Target: nuclear transport factor 2 family protein from Microbacteriaceae

Target sequence: MPSISAALRDLLGATDLTVEDALTRHVADDYRQSTDGTWIDRAAFAAQLTQLRGFVEHIDIEVKGELTQGASYAERHVITVTGRDGSTGSQEVYLFGEIAADGRFAWLEELTRALPTA

Starting binder: LEAEISEAEGALRASRSMKRFYFASFLSIGKENATKEQRDNYEEAKAMIVYLEKKIKRLKEELRRAQQ

Structure prediction before any mutation:
């Protein structure tokens, strides 16, 4: 079962995968993603991930809900990030997307909301 | 040129994410309790956003002119 939380662990978590290998595993060749109303293509997403990997030490994802029906996918989660400089922060994410016939994500739209940490 | 725009857009998105991350983190712990490294990294993210917004604007204008 494809899962965005599993994809994020490969993309930003403790992993030996390159950005390209993780993307090939989880997203289609023509993947596009919207975050808070702004779309980027697969190449821009790869560039984003490369920069984020230099910042992120650890991620923790708590899935609040996940649904798959046919090709439609939805997930709500809270991701907590620990930066290499010891900083921490959380955000709530609502996402919706489409799973391609080969089981990789064809596209995603997400809305994010920064959360106060305890 | 299009590849350069995509790379800059990815970097901009990363910088915006880091800015929001630090802002929320400092609200929780108090900015005076952040380390110098953390405060410097926050300021760098803010500076990169300004730089990248200008860079993308120039690159997109260059692309538009090249397509005329």
């Amino acid at each position: 079962m494809p899962s965005i939380s599993a994809a994020l662990r490969d993309l930003l978590g403790a992993t030996d995968l390159t950005v390209e290998d993780a993307l090939t595993r989880h997203v289609a060749d023509d993947y596009r993603q919207s975050t808070d109303g702004t779309w980027i293509d697969r190449a821009a997403f790869a560039a984003q991930l490369t920069q984020l990997r230099g910042f992120v030490e650890h991620i923790d994802i708590e899935v609040k809900g996940e649904l798959t029906q046919g090709a439609s996918y939805a997930e709500r989660h809270v991701i907590t990030v620990t930066g290499r400089d010891g900083s921490t922060g959380s955000q709530e994410v609502y996402l919706f997307g489409e799973i391609a016939a080969d089981g990789r994500f064809a596209w995603l739209e997400e809305l994010t909301r920064a959360l106060p940490t305890a | 040129l299009e590849a350069e725009i995509s790379e800059a857009e990815g970097a901009l998105r990363a910088s915006r994410s880091m800015k929001r991350f630090y802002f929320a983190s400092f609200l929780s712990i108090g900015k005076e309790n952040a380390t110098k490294e953390q405060r410097d990294n926050y300021e760098e993210a803010k500076a990169m956003i300004v730089y990248l917004e200008k860079k993308i604007k120039r690159l997109k204008e260059e692309l538009r002119r090249a397509q005329q």

All structures and binding changes described here are computed predictions, not laboratory measurements.

## Design 1

Ser6Leu + Glu7Ile + Arg13Trp + Ala24Met gives a large predicted loss against the starting binder, which remains the baseline. On the binder's first helix, Ser6 hydrogen-bonds to target Asp41, and Arg13 to target Thr35 and the Thr38 backbone. Leucine and tryptophan keep some packing but none of these bonds. Met24 gains contact with target Ala114, while Ile7 has no steady partner. Lost polar contacts or added bulk may be responsible, but no swap is isolated.

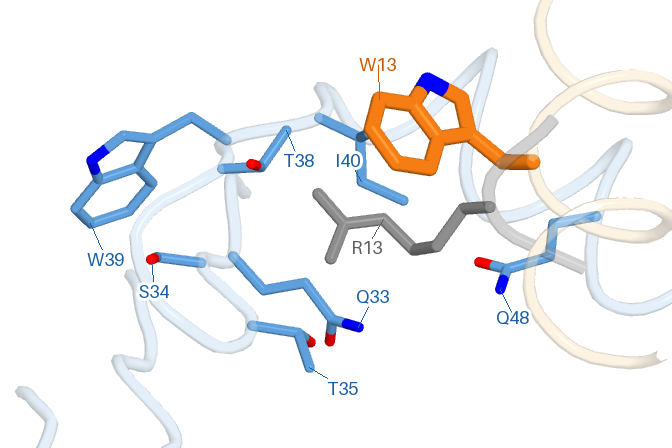
Arg13Trp near target Thr35, Thr38, Ile40 and Gln48, with the old side chain gray, the new one orange and target residues blue. Here and below, any dashes link polar atoms that lie close in one sampled model; some don't hold up in repeat predictions, and the text doesn't count them.

## Design 2

Glu9Phe + Arg13Leu + Ser15Leu + Gln38Lys ranks about level with the baseline and is not kept. Leu13 gives up the arginine's hydrogen bonds, and Lys38, on the second helix, loses a bond to the target's Asp85 backbone. Phe9 now lies against target Thr38 and Ile40, so nonpolar packing may compensate.

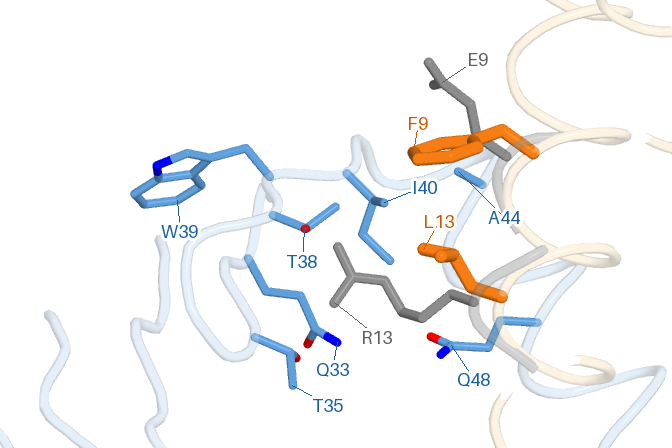
Arg13Leu and Glu9Phe near target Thr38, Ile40, Ala44 and Gln48.

## Design 3

Ser6Asp + Arg20Gly is strongly disfavored by the calculation, which finds no reliable binding arrangement. Aspartate would put a negative charge beside target Asp41, the serine's former partner. Glycine removes a positive side chain near target Asp36 and may loosen the binder's helix.

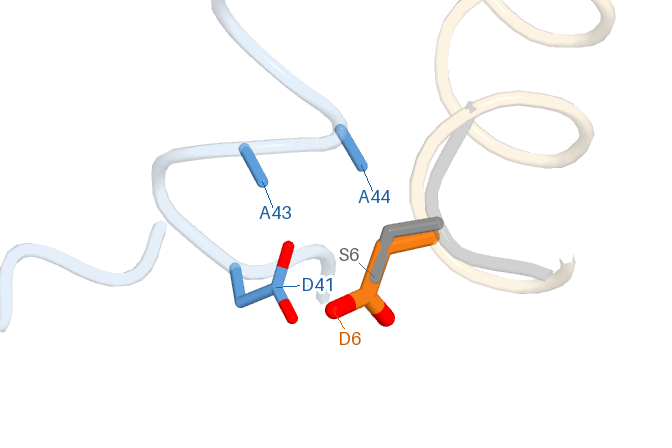
Ser6Asp laid onto the baseline pose, beside target Asp41, Ala43 and Ala44.

## Design 4

Ser17Phe + Leu at position 25 (Ser25Leu) gives a predicted gain, and both swaps join the baseline. Ser17 only grazes target Gln48, whereas Phe17 reaches Leu52 and Phe55, a hydrophobic patch on a target helix. Leu25 trades a hydrogen bond to the target's Thr88 backbone for light contact. The aromatic packing is the likelier benefit, though neither swap is tested alone.

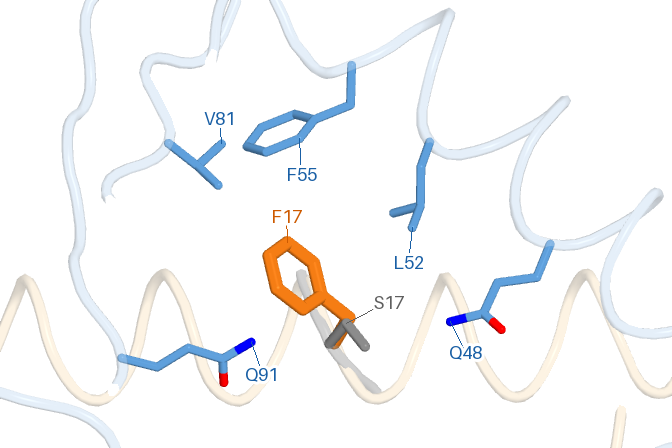
Ser17Phe among target Gln48, Leu52, Phe55 and Val81.

## Design 5

With Arg13Lys + Ala14Leu + Tyr22Met + Ala24Tyr, predicted binding is much weaker. No dependable complex emerges, so only the old contacts offer clues. Binder Ala14 sits against target Gln51 and Leu52, where leucine may not fit. Methionine cannot reproduce Tyr22's hydrogen bond to target Asp85, and lysine may not bridge target Thr35 and Thr38 as arginine does.

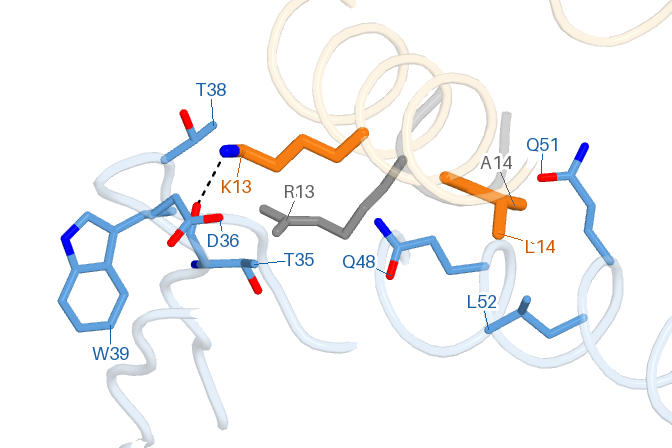
Arg13Lys and Ala14Leu near target Thr35, Thr38, Gln51 and Leu52.

## Design 6

Arg13Tyr + Gln38Asn ranks far lower than the baseline, and the binder docks differently. Tyr13 meets target Asp36 and Leu111 instead of the arginine's site around Thr35 and Ile40. Asn38 loses the glutamine's bond to target Ser87 and only brushes Arg76. Changing two widely separated contacts may unseat the original arrangement.

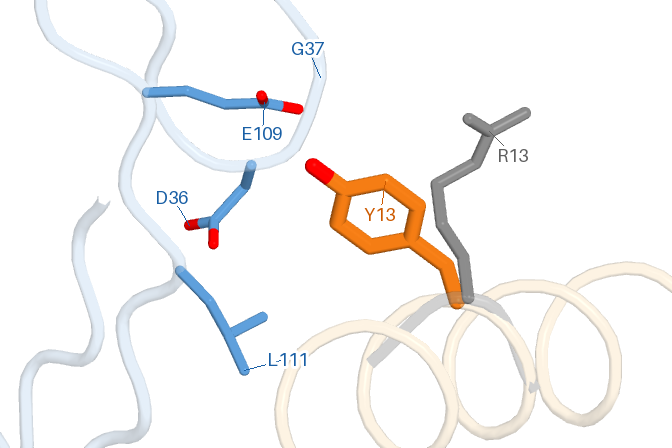
Arg13Tyr near target Asp36 and Leu111, with the old binder laid onto the new pose.

## Design 7

Glu9Arg + Asn41Asp brings a large predicted loss, leaving the binder's placement uncertain. Binder Asn41 hydrogen-bonds to target Asp85. Aspartate has a similar shape but replaces the donor amide with a negative charge, which probably repels that partner. Binder Glu9 has little contact to lose, though reversing its charge could also matter.

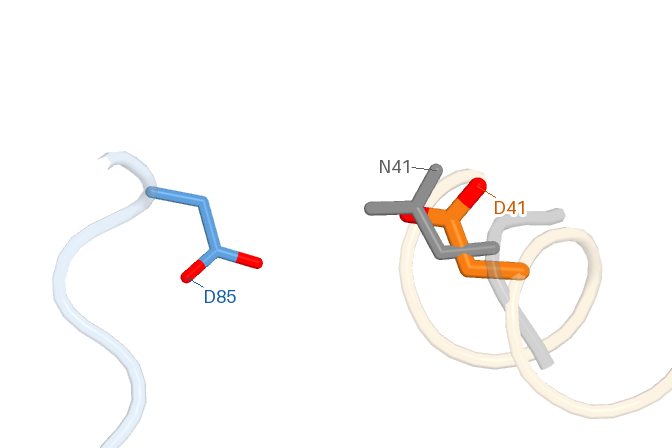
Asn41Asp beside target Asp85.

## Design 8

Ser6Asn + Ala14Leu + Phe17Tyr + Phe21Leu ranks far worse, with no trustworthy pose. Binder Phe21 fills a site between target Phe55, Val81 and the Ser87 to Gly89 strand, which leucine may fill less well than a flat ring. The other three swaps enlarge side chains already touching the target and could crowd it.

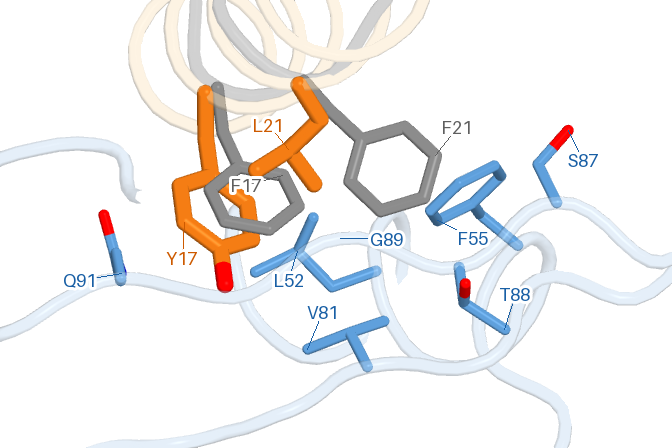
Phe21Leu and Phe17Tyr laid onto the baseline pose, near target Leu52, Phe55, Val81 and Gly89.

## Design 9

The calculation strongly disfavors Phe17Tyr + Arg20Val and cannot place the binder reliably. In this baseline, Arg20 forms a salt bridge with target Asp36 and a hydrogen bond with Thr112, and valine can make neither. Tyr17 may also bury a hydroxyl against the target's hydrophobic Leu52 and Phe55.

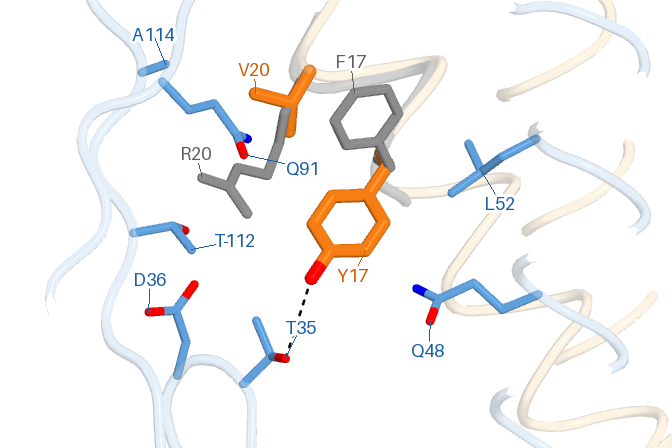
Phe17Tyr and Arg20Val near target Asp36, Leu52, Gln91 and Thr112.

## Design 10

Tyr22Ile + Glu37Phe makes predicted binding much weaker, and no clear complex forms. Binder Tyr22 does two jobs, resting its ring on target Phe55 and hydrogen-bonding to Asp85. Isoleucine has neither ring nor hydroxyl. Removing binder Glu37 should ease repulsion from Asp85, but any such benefit does not rescue the pair.

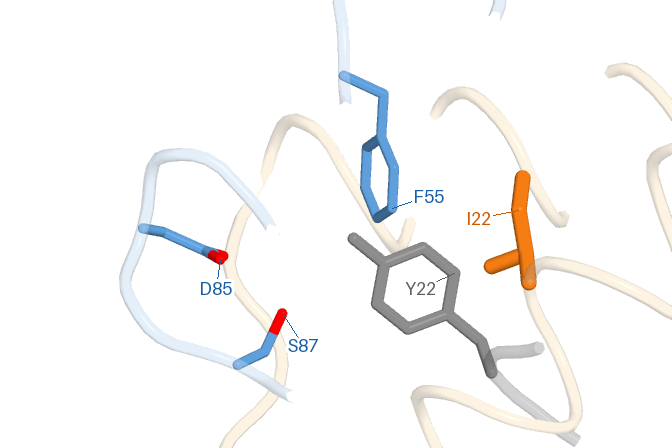
Tyr22Ile beside target Phe55, Asp85 and Ser87.

## Design 11

Gly10Ser + Ala11Tyr ranks far lower, without a settled pose. Binder Gly10 faces target Ala44, Ala47 and Gln48, and Ala11 grazes Gln51. These faint contacts do not explain the loss by themselves. Possibly the two helices approach too closely for a side chain at position 10 or a ring at 11.

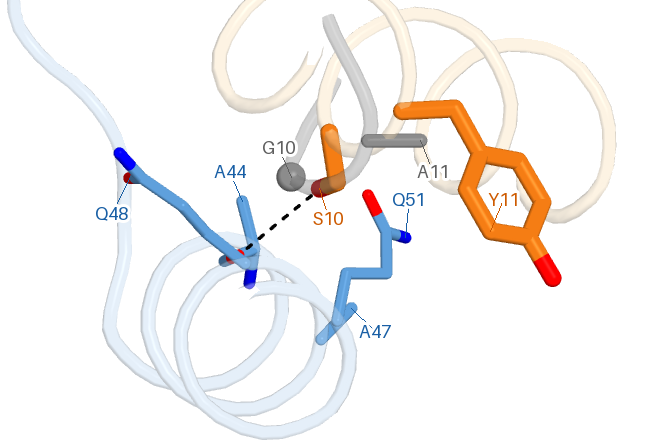
Gly10Ser and Ala11Tyr opposite target Ala44, Ala47, Gln48 and Gln51.

## Design 12

Gly10Ile + Phe17Leu + Arg20Ser + Tyr22Trp produces a large predicted loss and no reliable structure of the complex. Several causes are plausible: Ile10 adds bulk between the helices, Ser20 cannot form the salt bridge to target Asp36, and Leu17 and Trp22 reshape the packing around target Phe55.

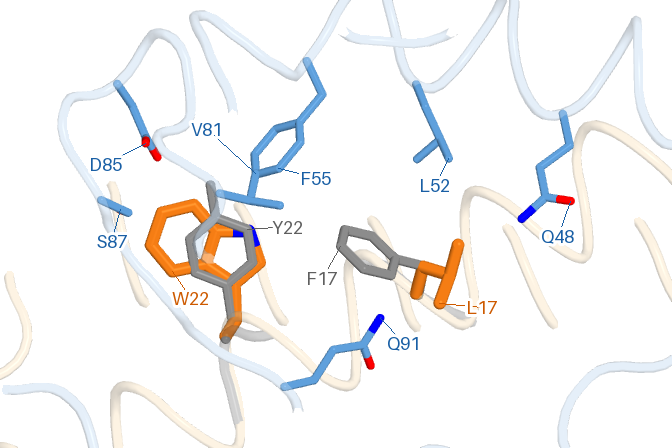
Phe17Leu and Tyr22Trp laid onto the baseline pose, near target Leu52, Phe55 and Asp85.

## Design 13

Ala11Leu + Ser15Tyr is favored by the calculation, and both swaps carry forward. Ala11 scarcely reaches target Gln51, and Ser15 has no steady contact. Both new side chains lie against Gln51, and Tyr15 also hydrogen-bonds to it. The gain plausibly comes from covering more of this target helix.

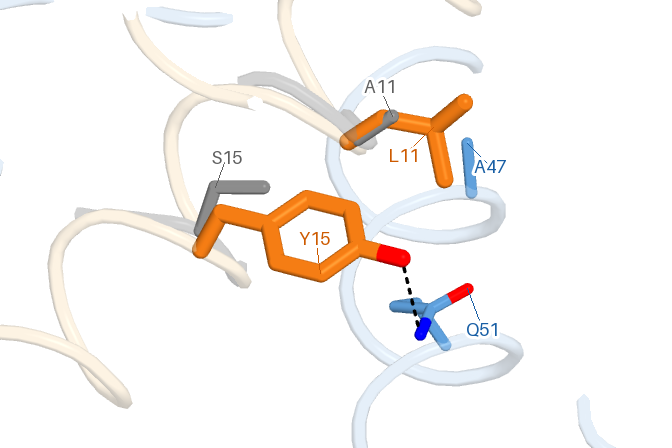
Ala11Leu and Ser15Tyr beside target Ala47 and Gln51.

## Design 14

Tyr15Ser + Phe17Gln leaves predicted binding about unchanged, and the baseline stands. Ser15 lets go of target Gln51, while Gln17 exchanges packing against target Leu52 and Phe55 for a hydrogen bond to Gln48. Binder Gln38 also regains its bond to the target's Asp85 backbone. These polar contacts may offset the lost packing.

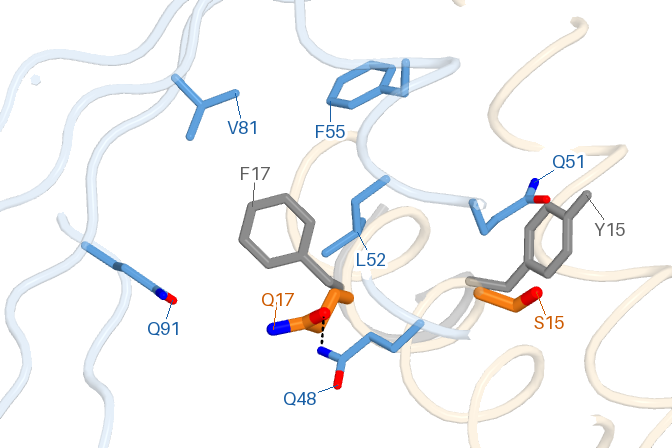
Phe17Gln and Tyr15Ser near target Gln48, Gln51, Leu52 and Phe55.

## Design 15

Tyr15Gln + Phe21Met + Gln38His + Asn41Leu ranks far worse, and its docking is uncertain. Met21 puts a flexible chain where a ring sits between target Phe55 and Val81. The second-helix swaps also disturb two hydrogen bonds, from Gln38 to target Ser87 and from Asn41 to target Asp85. Together they may release this end of the interface.

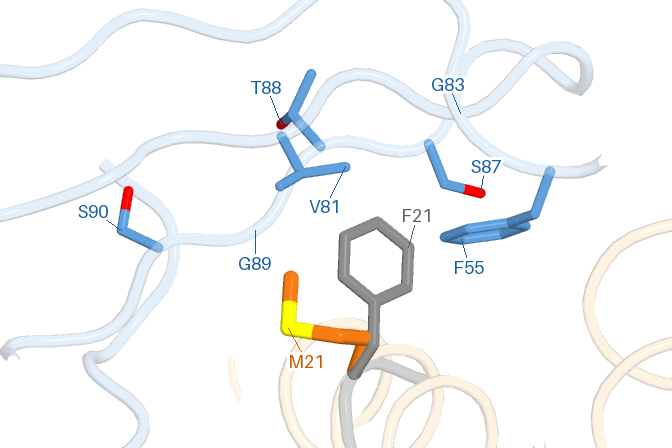
Phe21Met laid onto the baseline pose, among target Phe55, Val81, Ser87 and Gly89.

## Design 16

For Glu7Val + Arg13Leu + Tyr22Glu + Leu25Gln, the predicted loss is large, with no convincing pose. Leu13 is tolerated in Design 2, and binder positions 7 and 25 touch the target only lightly. That makes Glu22 the main suspect, since it removes the ring from target Phe55 and brings a like charge toward Asp85.

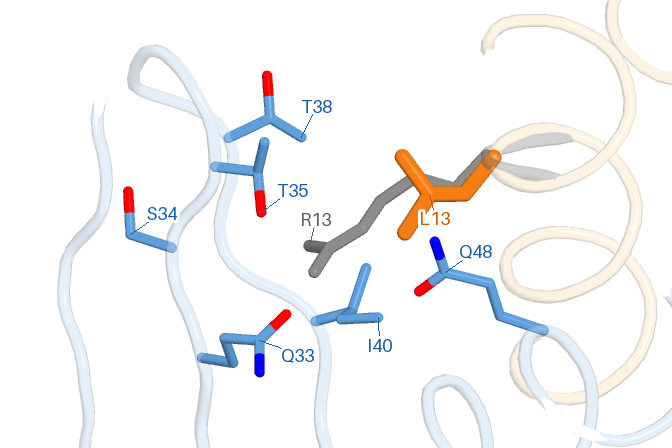
Arg13Leu laid onto the baseline pose, near target Thr35, Thr38, Ile40 and Gln48.

## Design 17

Tyr15Ile + Tyr22Thr + Leu25Met + Ser28Asn is heavily disfavored by the calculation, and the binder's position is unresolved. Thr22 is probably too short to span target Phe55 and Asp85. Ile15 cannot hydrogen-bond to target Gln51, and Asn28 may disrupt the serine's bond to the target's Thr117 backbone.

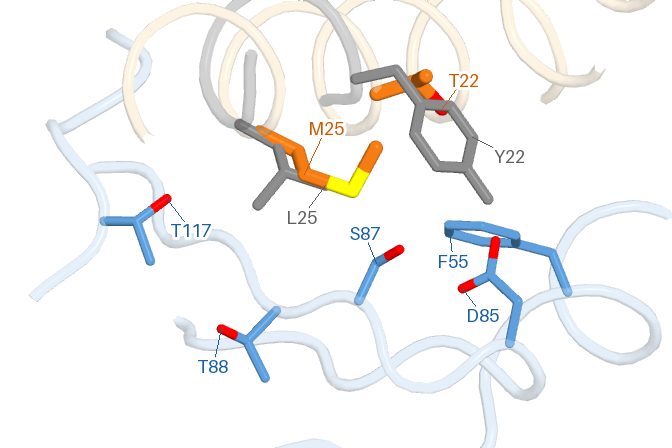
Tyr22Thr and Leu25Met laid onto the baseline pose, near target Phe55, Asp85, Ser87 and Thr88.

## Design 18

Arg13Val + Tyr15Phe + Phe21His + Glu37Ser ranks higher and becomes the baseline. His21 keeps the phenylalanine's ring contacts and adds a hydrogen bond to target Ser87. Val13 and Phe15 give up hydrogen bonds but stay packed, against target Thr35, Ile40 and Gln48 and against Gln51 respectively. Ser37 withdraws an acid from beside target Asp85. Elsewhere, binder Arg16 now bonds to target Thr38, perhaps standing in for Arg13, and Phe17 reaches target Val81 and Gln91. The gain cannot be assigned to one swap.

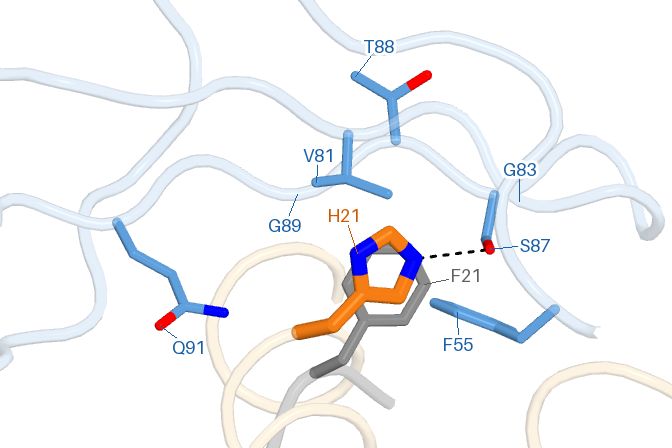
Phe21His among target Phe55, Val81, Ser87, Thr88 and Gly89.

## Design 19

Leu11Val + Val13Leu + Phe23Tyr + Leu25Tyr ranks about the same and is not adopted. Val11 loosens contact with target Gln51, Leu13 stays against target Ile40 and Gln48, and Tyr25 extends to target Thr88. Position 23 only skims target Ala114 with either ring. Small gains and losses appear to cancel.

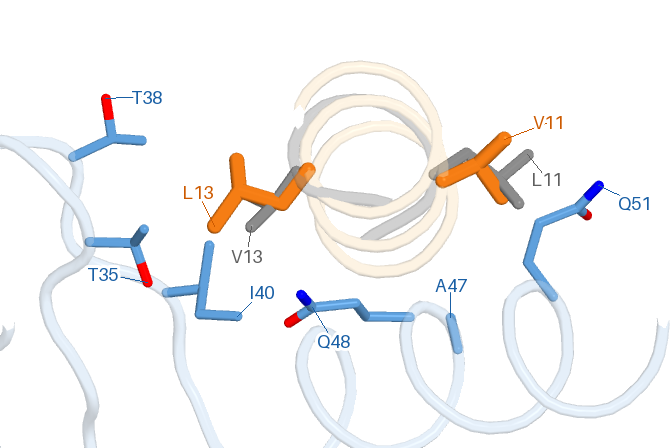
Val13Leu and Leu11Val near target Thr38, Ile40, Gln48 and Gln51.

## Final design and target preferences

Design 18 is the best overall and ranks far above the start. It carries Ala11Leu + Arg13Val + Ser15Phe + Ser17Phe + Phe21His + Ser25Leu + Glu37Ser.

Final binder: LEAEISEAEGLLVAFRFMKRHYFALFLSIGKENATKSQRDNYEEAKAMIVYLEKKIKRLKEELRRAQQ

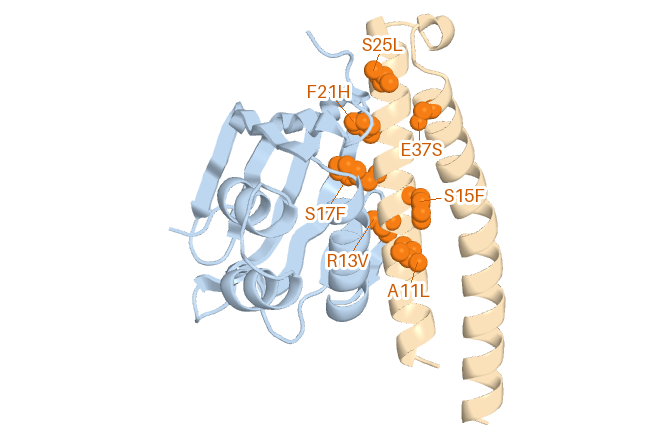
The whole final complex, with the target pale blue, the binder pale orange and side chains that differ from the start as orange spheres.

The predictions favor a first helix that covers the target's Gln51, Leu52, Phe55 and Val81, using leucine at binder position 11, an aromatic at 15, phenylalanine at 17 and methionine at 18, although a design with Ser15 and Gln17 holds level. They favor a ring at 21, where histidine can also bond to target Ser87, and tyrosine at 22 to link target Phe55 and Asp85. Position 13 can take valine or leucine as well as arginine.

Around this core, the favored designs keep polar partners for the target's acids: Ser6 for Asp41, Arg20 for Asp36 and Asn41 for Asp85. The calculation disfavors designs that put an acid at binder position 6, 22 or 41, enlarge Gly10 or Ala14, place a large aromatic at 13 or tyrosine at 17, remove the ring at 21, or replace Arg20 or Tyr22. Each of these preferences is inferred from swaps made in combination.